Q: The target is glutamyl-tRNA amidotransferase from unclassified Spirochaetota.

Target sequence: MNLLERIEAGMKEALKSGDRDRSETLKMLKSDMMYEKGKTGKDLTEEQMQESVMRGAKRRKESIREYDAAGRKDLSDKEAVELKIIEEFLPAQMSPEEIEKAVDKILSSAGEVSQKDFGKIMGMASKELKGKADGAIIKEIVQKRLEGK

Starting minibinder sequence: GIQRALKRLPPEGQAPVQEVIELWEGLPPEERAKAKTPSEQVVAIIELFEKIKKETGLSPEEVISIIRNLYLLMAYVLDEEEAQ

Backbone model:
């Protein structure tokens, strides 16, 4: 069952159980995918579906930060509910410790590196950890590892 | 259509989204003609707002709210089109 089919099944179950937050959140994810499909006329790949869900999660994280900064916890809490639902449809998220180990493995395979290699290492880590780790956490870890180099 | 879907938005989101719709409706007819269906029109409206959002003078909070409600509008419009 591909990601769109999982989202559609989740929508059906949420409607059956009367969970409005869940059904509306999943409907918005589906509409985002249909928007992308309409632009190209082609079915989305599994990777493209995953990227669409990741963008939905990122948008909610950004909204939470902005609403918190504005003192609007009521709106921030609403976004957090949606984010939690969206995250159910992403790959299991890696802990900071797991991300550190993955970055260390990449660094050991890259040989001698220095701060000038930040972009190269960041690119490799982002590609390998796509969908499983927050890009900001990856960046922080790579920056720390290269600081002594 | 768009106006039925607009009325399904949270009440506080309706007027700001209506303003963006009106900005799109004010474009030259040749630009609007590319979007024939309600869902295509909402796509164009979202793209317009994304282009101009920094020029609106709106707070970051207001921009986030409008974008969220535009995507919700899209979902409602697509819902109607699928029911046809």
């Amino acid at each position: 069952m591909n990601l769109l089919e999982r989202i559609e099944a989740g929508m059906k179950e949420a409607l059956k159980s009367g969970d409005r937050d869940r059904s509306e959140t999943l409907k918005m994810l589906k509409s985002d995918m249909m928007y992308e499909k309409g632009k190209t006329g082609k079915d989305l790949t599994e990777e493209q579906m995953q990227e669409s869900v990741m963008r939905g999660a990122k948008r909610r994280k950004e909204s939470i930060r902005e609403y918190d900064a504005a003192g609007r916890k009521d709106l921030s809490d609403k976004e957090a509910v949606e984010l939690k639902i969206i995250e159910e449809f992403l790959p299991a998220q890696m802990s900071p410790e797991e991300i550190e180990k993955a970055v260390d493995k990449i660094l050991s395979s890259a040989g001698e590196v220095s701060q000038k290699d930040f972009g190269k290492i960041m690119g490799m880590a982002s590609k390998e950890l796509k969908g499983k780790a927050d890009g900001a956490i990856i960046k922080e870890i790579v920056q720390k590892r290269l600081e002594g180099k | 259509g768009i106006q039925r879907a607009l009325k399904r938005l949270p009440p506080e989101g309706q007027a700001p989204v209506q303003e963006v719709i009106e900005l799109w409706e004010g474009l030259p007819p040749e630009e609007r003609a590319k979007a024939k269906t309600p869902s295509e029109q909402v796509v164009a409206i979202i793209e317009l707002f994304e282009k101009i959002k920094k020029e609106t003078g709106l707070s970051p909070e207001e921009v986030i709210s409008i974008i969220r409600n535009l995507y919700l509008l899209m979902a409602y419009v697509l819902d109607e089109e699928e029911a046809q």

A: All structures and binding effects discussed here are computed predictions, not experimental measurements.

Q: What does changing the binder by P60K do?

A: The variant is level with the starting design by the score, so the start remains the current lead. Binder Pro60, in helix 5, only grazes target Glu66, and lysine does no more despite its complementary charge.

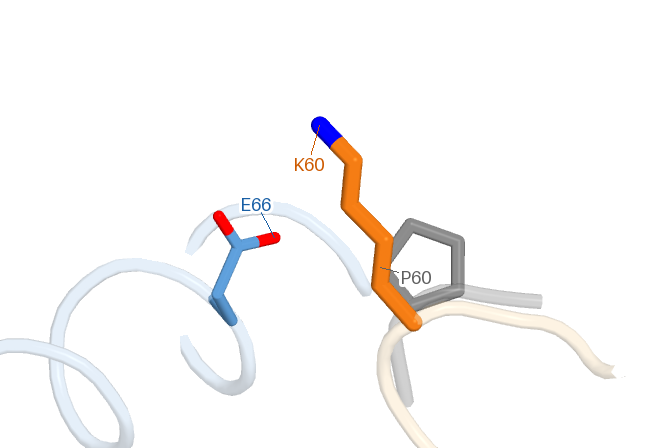
P60K beside target Glu66, with the old side chain gray, the new one orange and the target residue blue. Only one of the repeated predictions is pictured each time, with dashes for its possible hydrogen bonds; some don't hold up in repeat predictions, and the text doesn't count them.

Q: How about E61R+D79N?

A: This is a poorer predicted binder. Binder Glu61 rests against target Tyr67 and forms a salt bridge with Arg72, while binder Asp79 pairs with target Lys27. The variant has no reliable modelled pose. Losing both acids probably hurts, but neither change can be blamed alone.

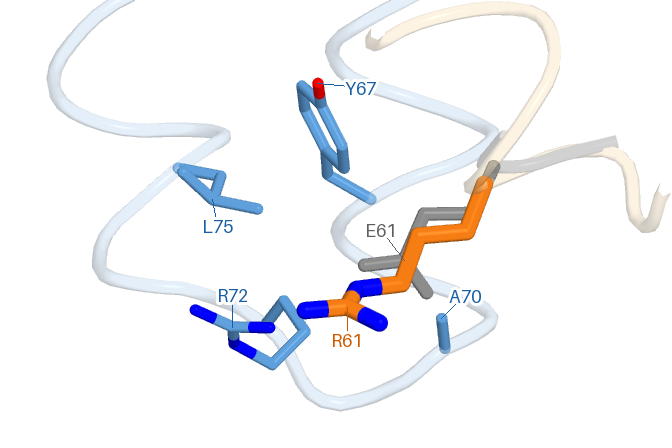
E61R with target Tyr67, Ala70, Arg72 and Leu75.

Q: And D79E?

A: It is a comparable predicted binder, and Asp79 stays. Glutamate keeps the salt bridge to target Lys27, though not aspartate's packing against it, suggesting that either acid can serve.

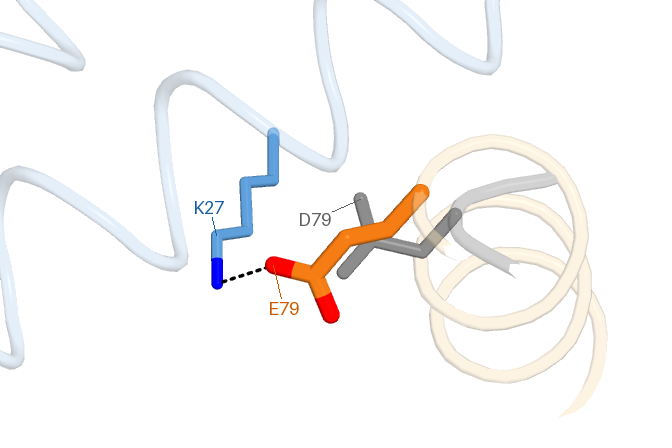
D79E beside target Lys27.

Q: What happens with M74T+E82K?

A: The pair is inferior by the score. Binder Met74 lies against target Ser31 and Tyr35, and binder Glu82 bridges to target Lys30. The variant cannot be placed with confidence. Threonine's shorter reach or lysine's reversed charge could be responsible, or both.

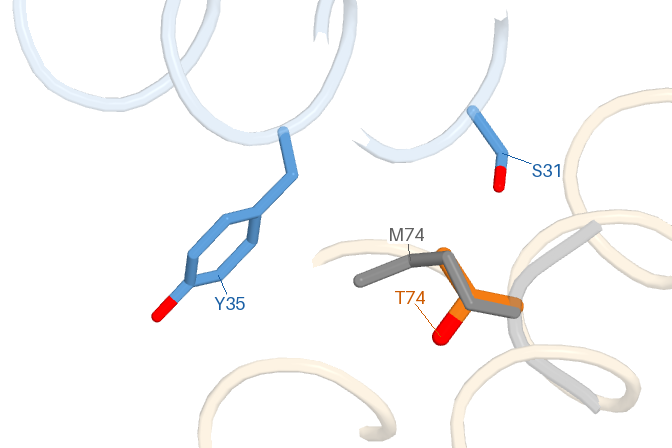
M74T with target Ser31 and Tyr35, the variant overlaid on the earlier design's pose.

Q: What about E61Q?

A: The score is essentially unchanged, so the binder keeps Glu61. Glutamine gives up the salt bridge to target Arg72, but still meets Tyr67 and adds Ala70. The negative charge appears dispensable here.

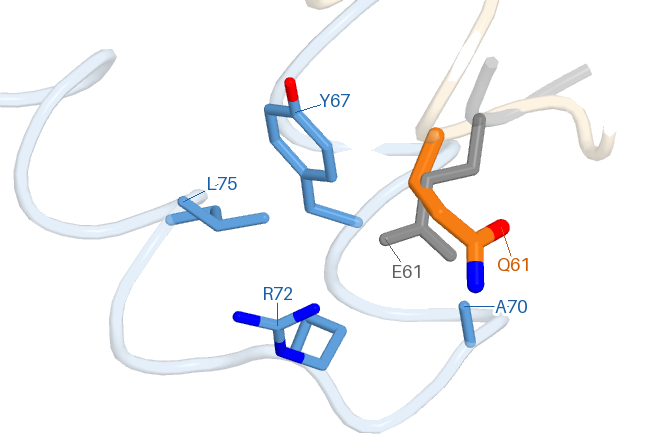
E61Q among target Tyr67, Ala70, Arg72 and Leu75.

Q: How does I64E+S65L fare?

A: It makes a poorer predicted binder. Binder Ile64 nestles against target Ser63, Glu66 and Tyr67, while binder Ser65 just brushes that tyrosine. No dependable pose emerges for the variant. Swapping a hydrophobic side chain for an acid beside target Glu66 is plausibly costly, although the leucine may contribute.

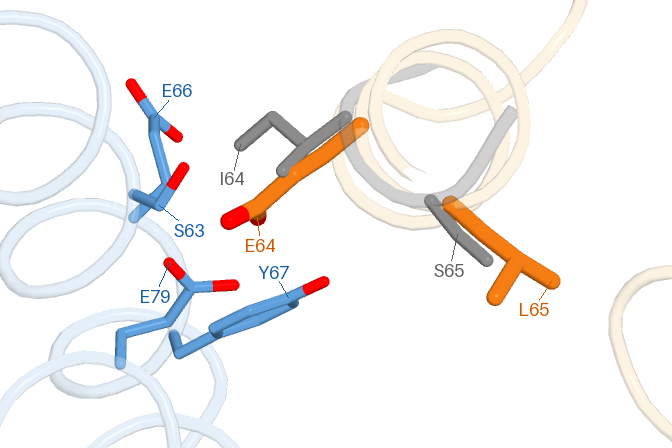
I64E+S65L overlaid on the earlier design's pose, with target Ser63, Glu66, Tyr67 and Glu79.

Q: What does D79V do?

A: By the score it is inferior, and its placement is uncertain. Valine cannot form the salt bridge that binder Asp79 makes with target Lys27. Since glutamate is tolerated, the missing charge is a likely cause.

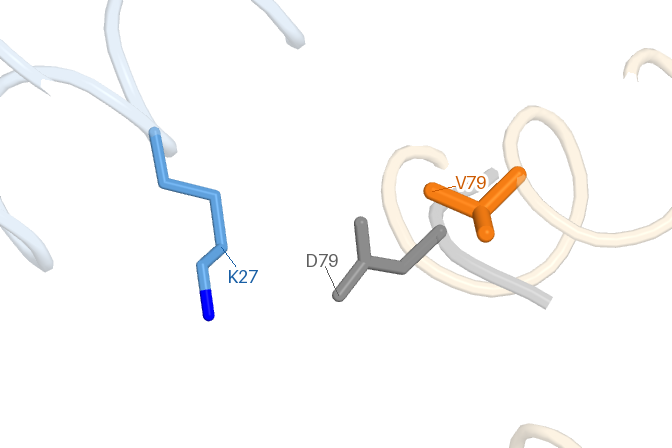
D79V next to target Lys27.

Q: And Y76F?

A: This variant roughly ties with the current lead and is not kept. Binder Tyr76 has only a glancing contact with target Glu24, and phenylalanine an equally faint one with target Lys27. The hydroxyl seems to do little in this pose.

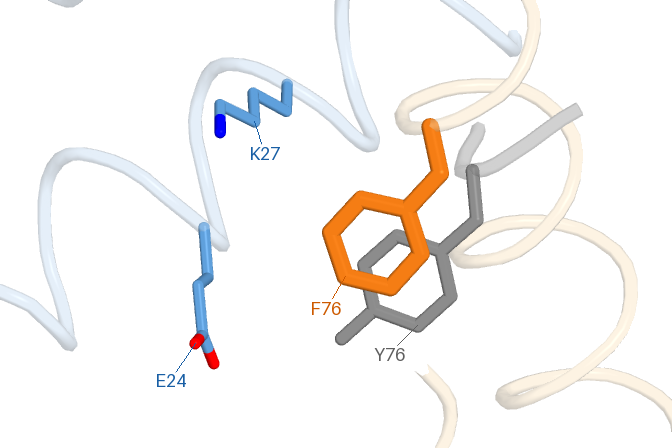
Y76F with target Glu24 and Lys27.

Q: What about L72M?

A: It is a similar predicted binder, so Leu72 remains. Both side chains sit against target Met28, which apparently accepts either hydrophobic partner.

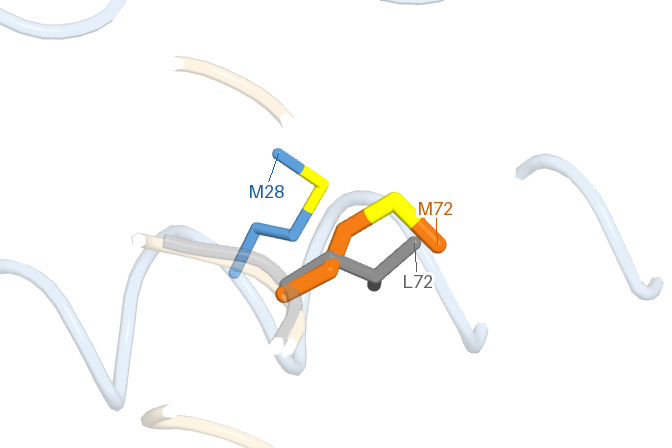
L72M beside target Met28.

Q: How does S65H fare?

A: It is a far better predicted binder and becomes the current lead. Serine skims target Tyr67, while histidine lightly touches both Tyr67 and Leu75. Elsewhere, binder Glu61 gains packing with target Ala70 but loses its bridge to Arg72, binder Ala75 meets target Met28, and binder Tyr76 hydrogen-bonds to target Glu24. The ring may help seat the whole helix, since its own contacts hardly explain so large a gain.

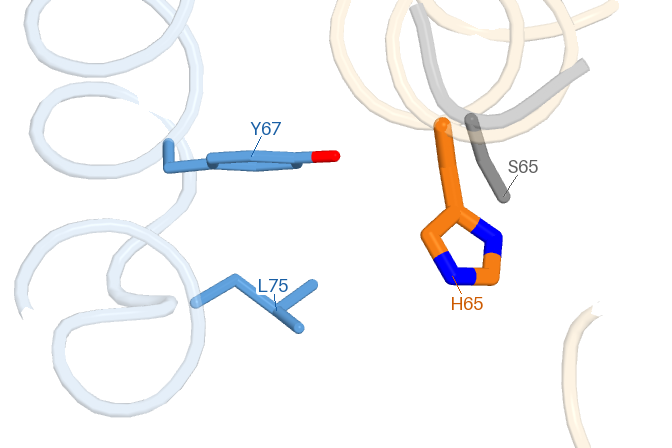
S65H with target Tyr67 and Leu75.

Q: What comes of R8D+E61L?

A: The variant is inferior to the current lead by the score. Binder Arg8, in helix 1, lies near the like-charged target Lys27, whereas aspartate has no consistent contact. At binder position 61, leucine keeps target Tyr67 but loses Ala70. Any relief from repulsion seems outweighed, though the two changes cannot be separated.

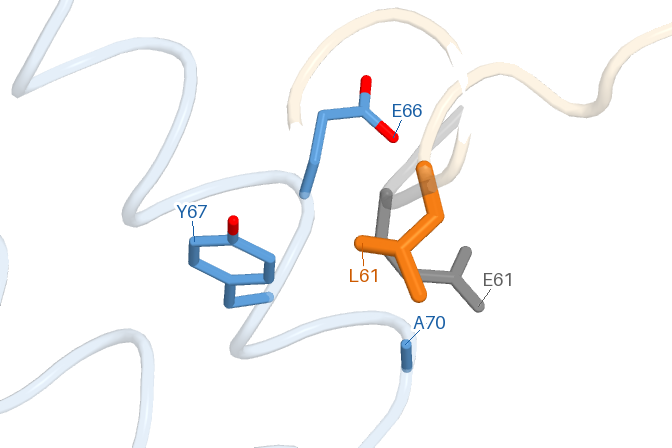
E61L with target Glu66, Tyr67 and Ala70.

Q: And M74H?

A: This is a better predicted binder, and His74 joins His65 in the current lead. Just before the change, binder Met74 leans on target Tyr35; histidine leans on target Ser31 instead. A polar ring may suit that small polar neighbor, but the contacts do not settle the reason.

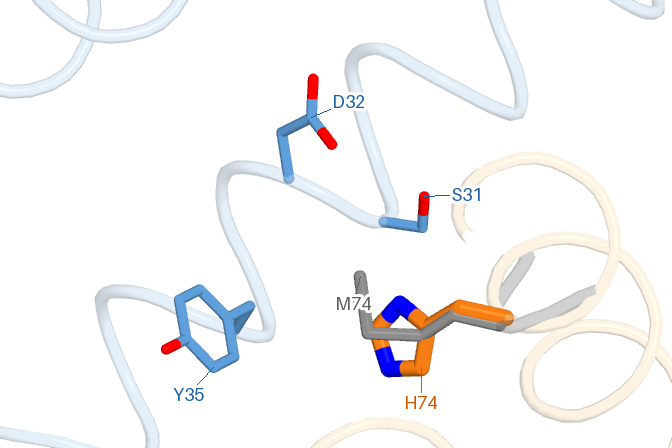
M74H among target Ser31, Asp32 and Tyr35.

Q: What does H65A do?

A: It gives a far poorer predicted binder, so His65 stays. Alanine retains a faint contact with target Tyr67 but no longer reaches Leu75. Like serine, it may be too small, although the penalty is larger than such light contacts would suggest.

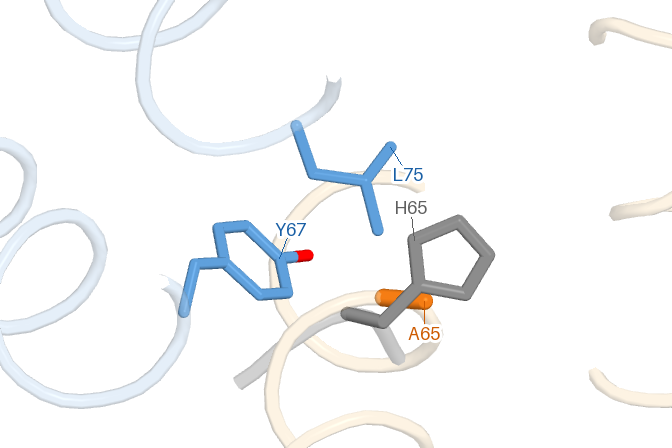
H65A beside target Tyr67 and Leu75.

Q: How about V43L?

A: That change is inferior by the score and is dropped. Binder Val43, in helix 4, presses against target Tyr35, and so does leucine. The contacts leave the loss unexplained; valine's compact shape may simply fit better.

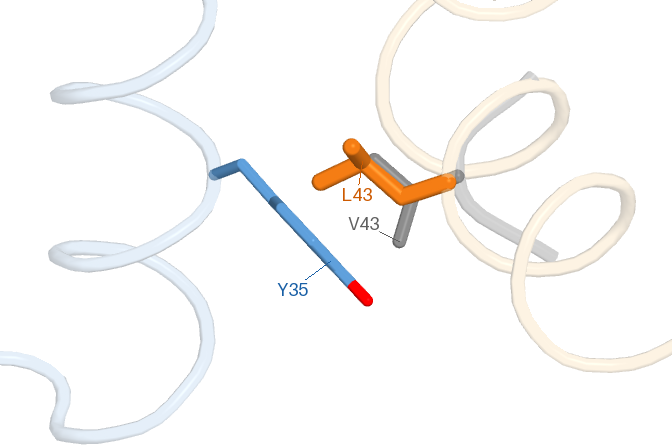
V43L next to target Tyr35.

Q: What does P60K do on the current lead?

A: Here it is superior by the score and is carried forward. Where proline scarcely reaches target Glu66, binder Lys60 now packs against it and forms a salt bridge. The gain comes despite binder Glu12 approaching the like-charged target Asp74. The same change is neutral in the starting design, so the intervening changes may position the lysine to use its charge.

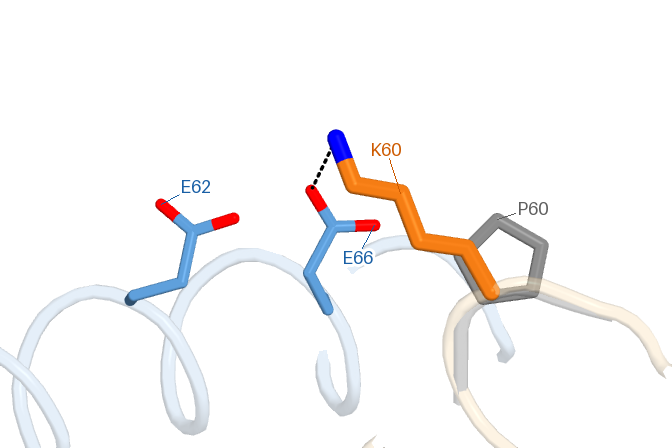
P60K with target Glu62 and Glu66.

Q: And H65S?

A: The result is far inferior by the score. In the current lead, binder His65 packs against target Tyr67 and Leu75, while serine only grazes the tyrosine. Binder Glu12 also loses a salt bridge to target Arg72, along with its proximity to Asp74. Again, a small side chain seems unable to replace the ring.

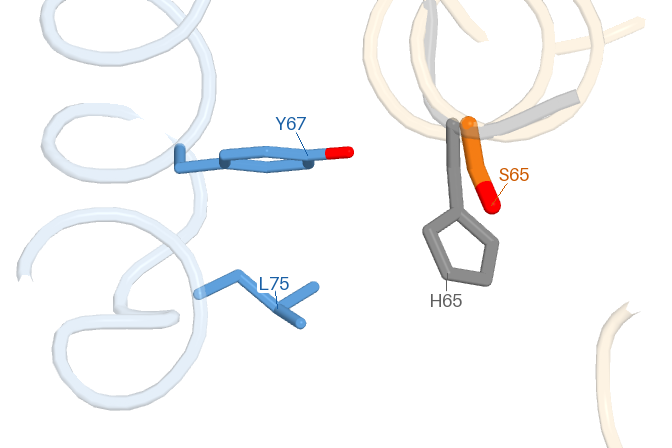
H65S with target Tyr67 and Leu75.

Q: What happens with L78F?

A: It is an equivalent predicted binder, and Leu78 is retained. Leucine contacts target Ser31 and Met34; phenylalanine keeps only Met34, and binder Glu82 comes near the like-charged target Glu8. The extra bulk brings no evident benefit.

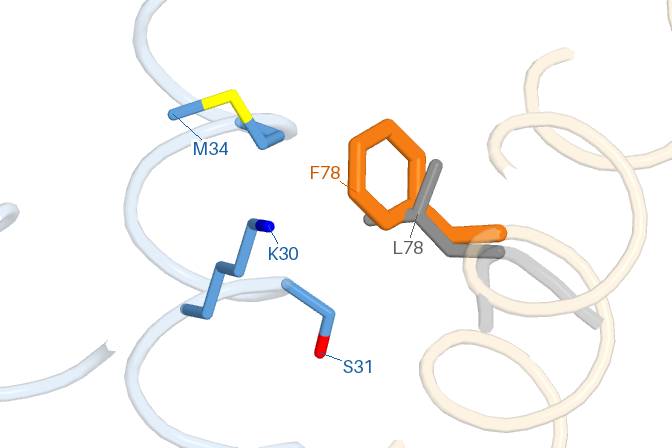
L78F among target Lys30, Ser31 and Met34.

Q: What about K60R?

A: The two are about even by the score, so Lys60 stays. Arginine preserves the packing and salt bridge with target Glu66 and adds a bridge to Glu62. Either positive side chain appears sufficient, and an extra salt bridge need not improve a design.

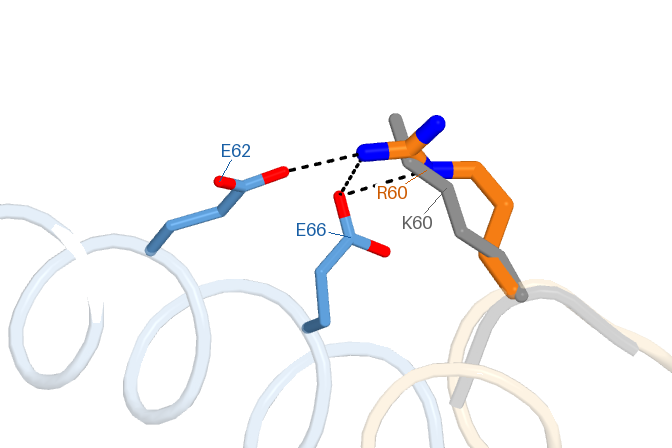
K60R beside target Glu62 and Glu66.

Q: How does S39F+H74M fare?

A: It is a better predicted binder and becomes the current lead. Binder Ser39, in helix 4, has no stable target contact, whereas phenylalanine lies against target Met34 and Tyr35. At binder position 74, histidine by now touches target Ser31 and Tyr35, as does the restored methionine. Binder His65 loses its packing with target Tyr67. The new hydrophobic contact is a plausible source of the gain, but no variant isolates it, so the credit belongs to the pair.

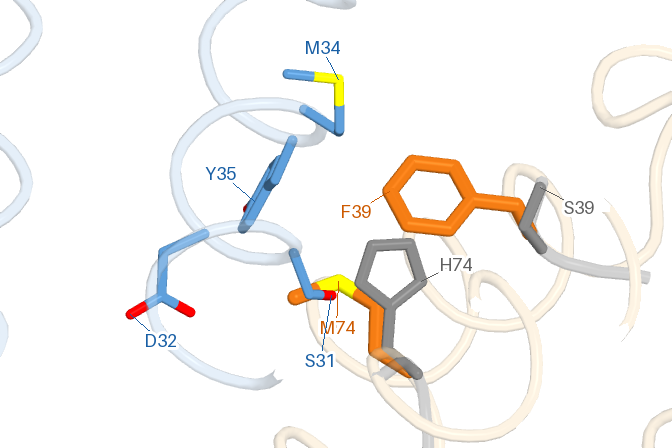
S39F+H74M with target Ser31, Asp32, Met34 and Tyr35.

Q: Which design is best overall?

A: That one, which differs from the start by S39F+P60K+S65H. It is a far better predicted binder than the starting design, with a confidently modelled interface.

Its sequence is: GIQRALKRLPPEGQAPVQEVIELWEGLPPEERAKAKTPFEQVVAIIELFEKIKKETGLSKEEVIHIIRNLYLLMAYVLDEEEAQ

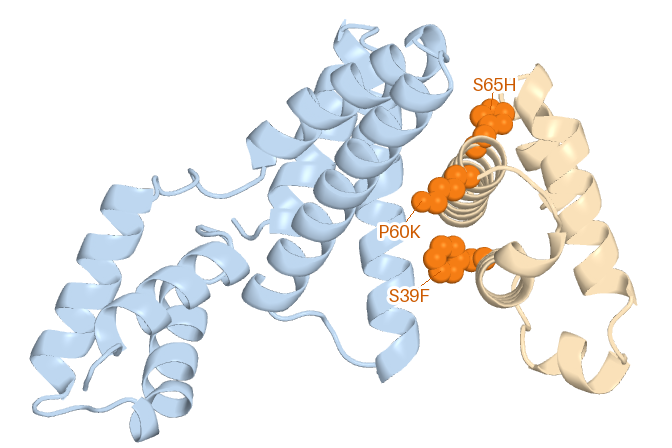
The whole final complex, with the target pale blue, the binder pale orange and the side chains that differ from the start as orange spheres.

Q: What does this target want from a binder?

A: The predictions favor binder helix 5 lying along the target's helices, with close packing supported by complementary charges. The clearest preference is for histidine at binder position 65, against target Leu75. Binder Ile64 covers target Ser63, Glu66 and Tyr67, binder Leu72 and Ala75 meet target Met28, and binder Leu78 meets target Met34. Target Tyr35 is surrounded by binder Phe39, Val43, Tyr71 and Met74, with a hydrogen bond to binder Glu47. Histidine also suits position 74, and outscores methionine when compared alone.

For charge, the predictions favor lysine or arginine at binder position 60 near target Glu66, though that benefit depends on the rest of the design and the final model shows packing there without the salt bridge. They also favor an acid at binder position 79, facing target Lys27. Further modelled bridges join binder Glu82 to target Lys30, binder Glu12 and Glu61 to target Arg72, and binder Arg68, which no variant changes, to target Glu79 and Glu82.

They disfavor serine or alanine at binder position 65, leucine at 43 and valine at 79. The combinations E61R+D79N, M74T+E82K, I64E+S65L and R8D+E61L are also predicted to weaken binding, although only as pairs can they be judged.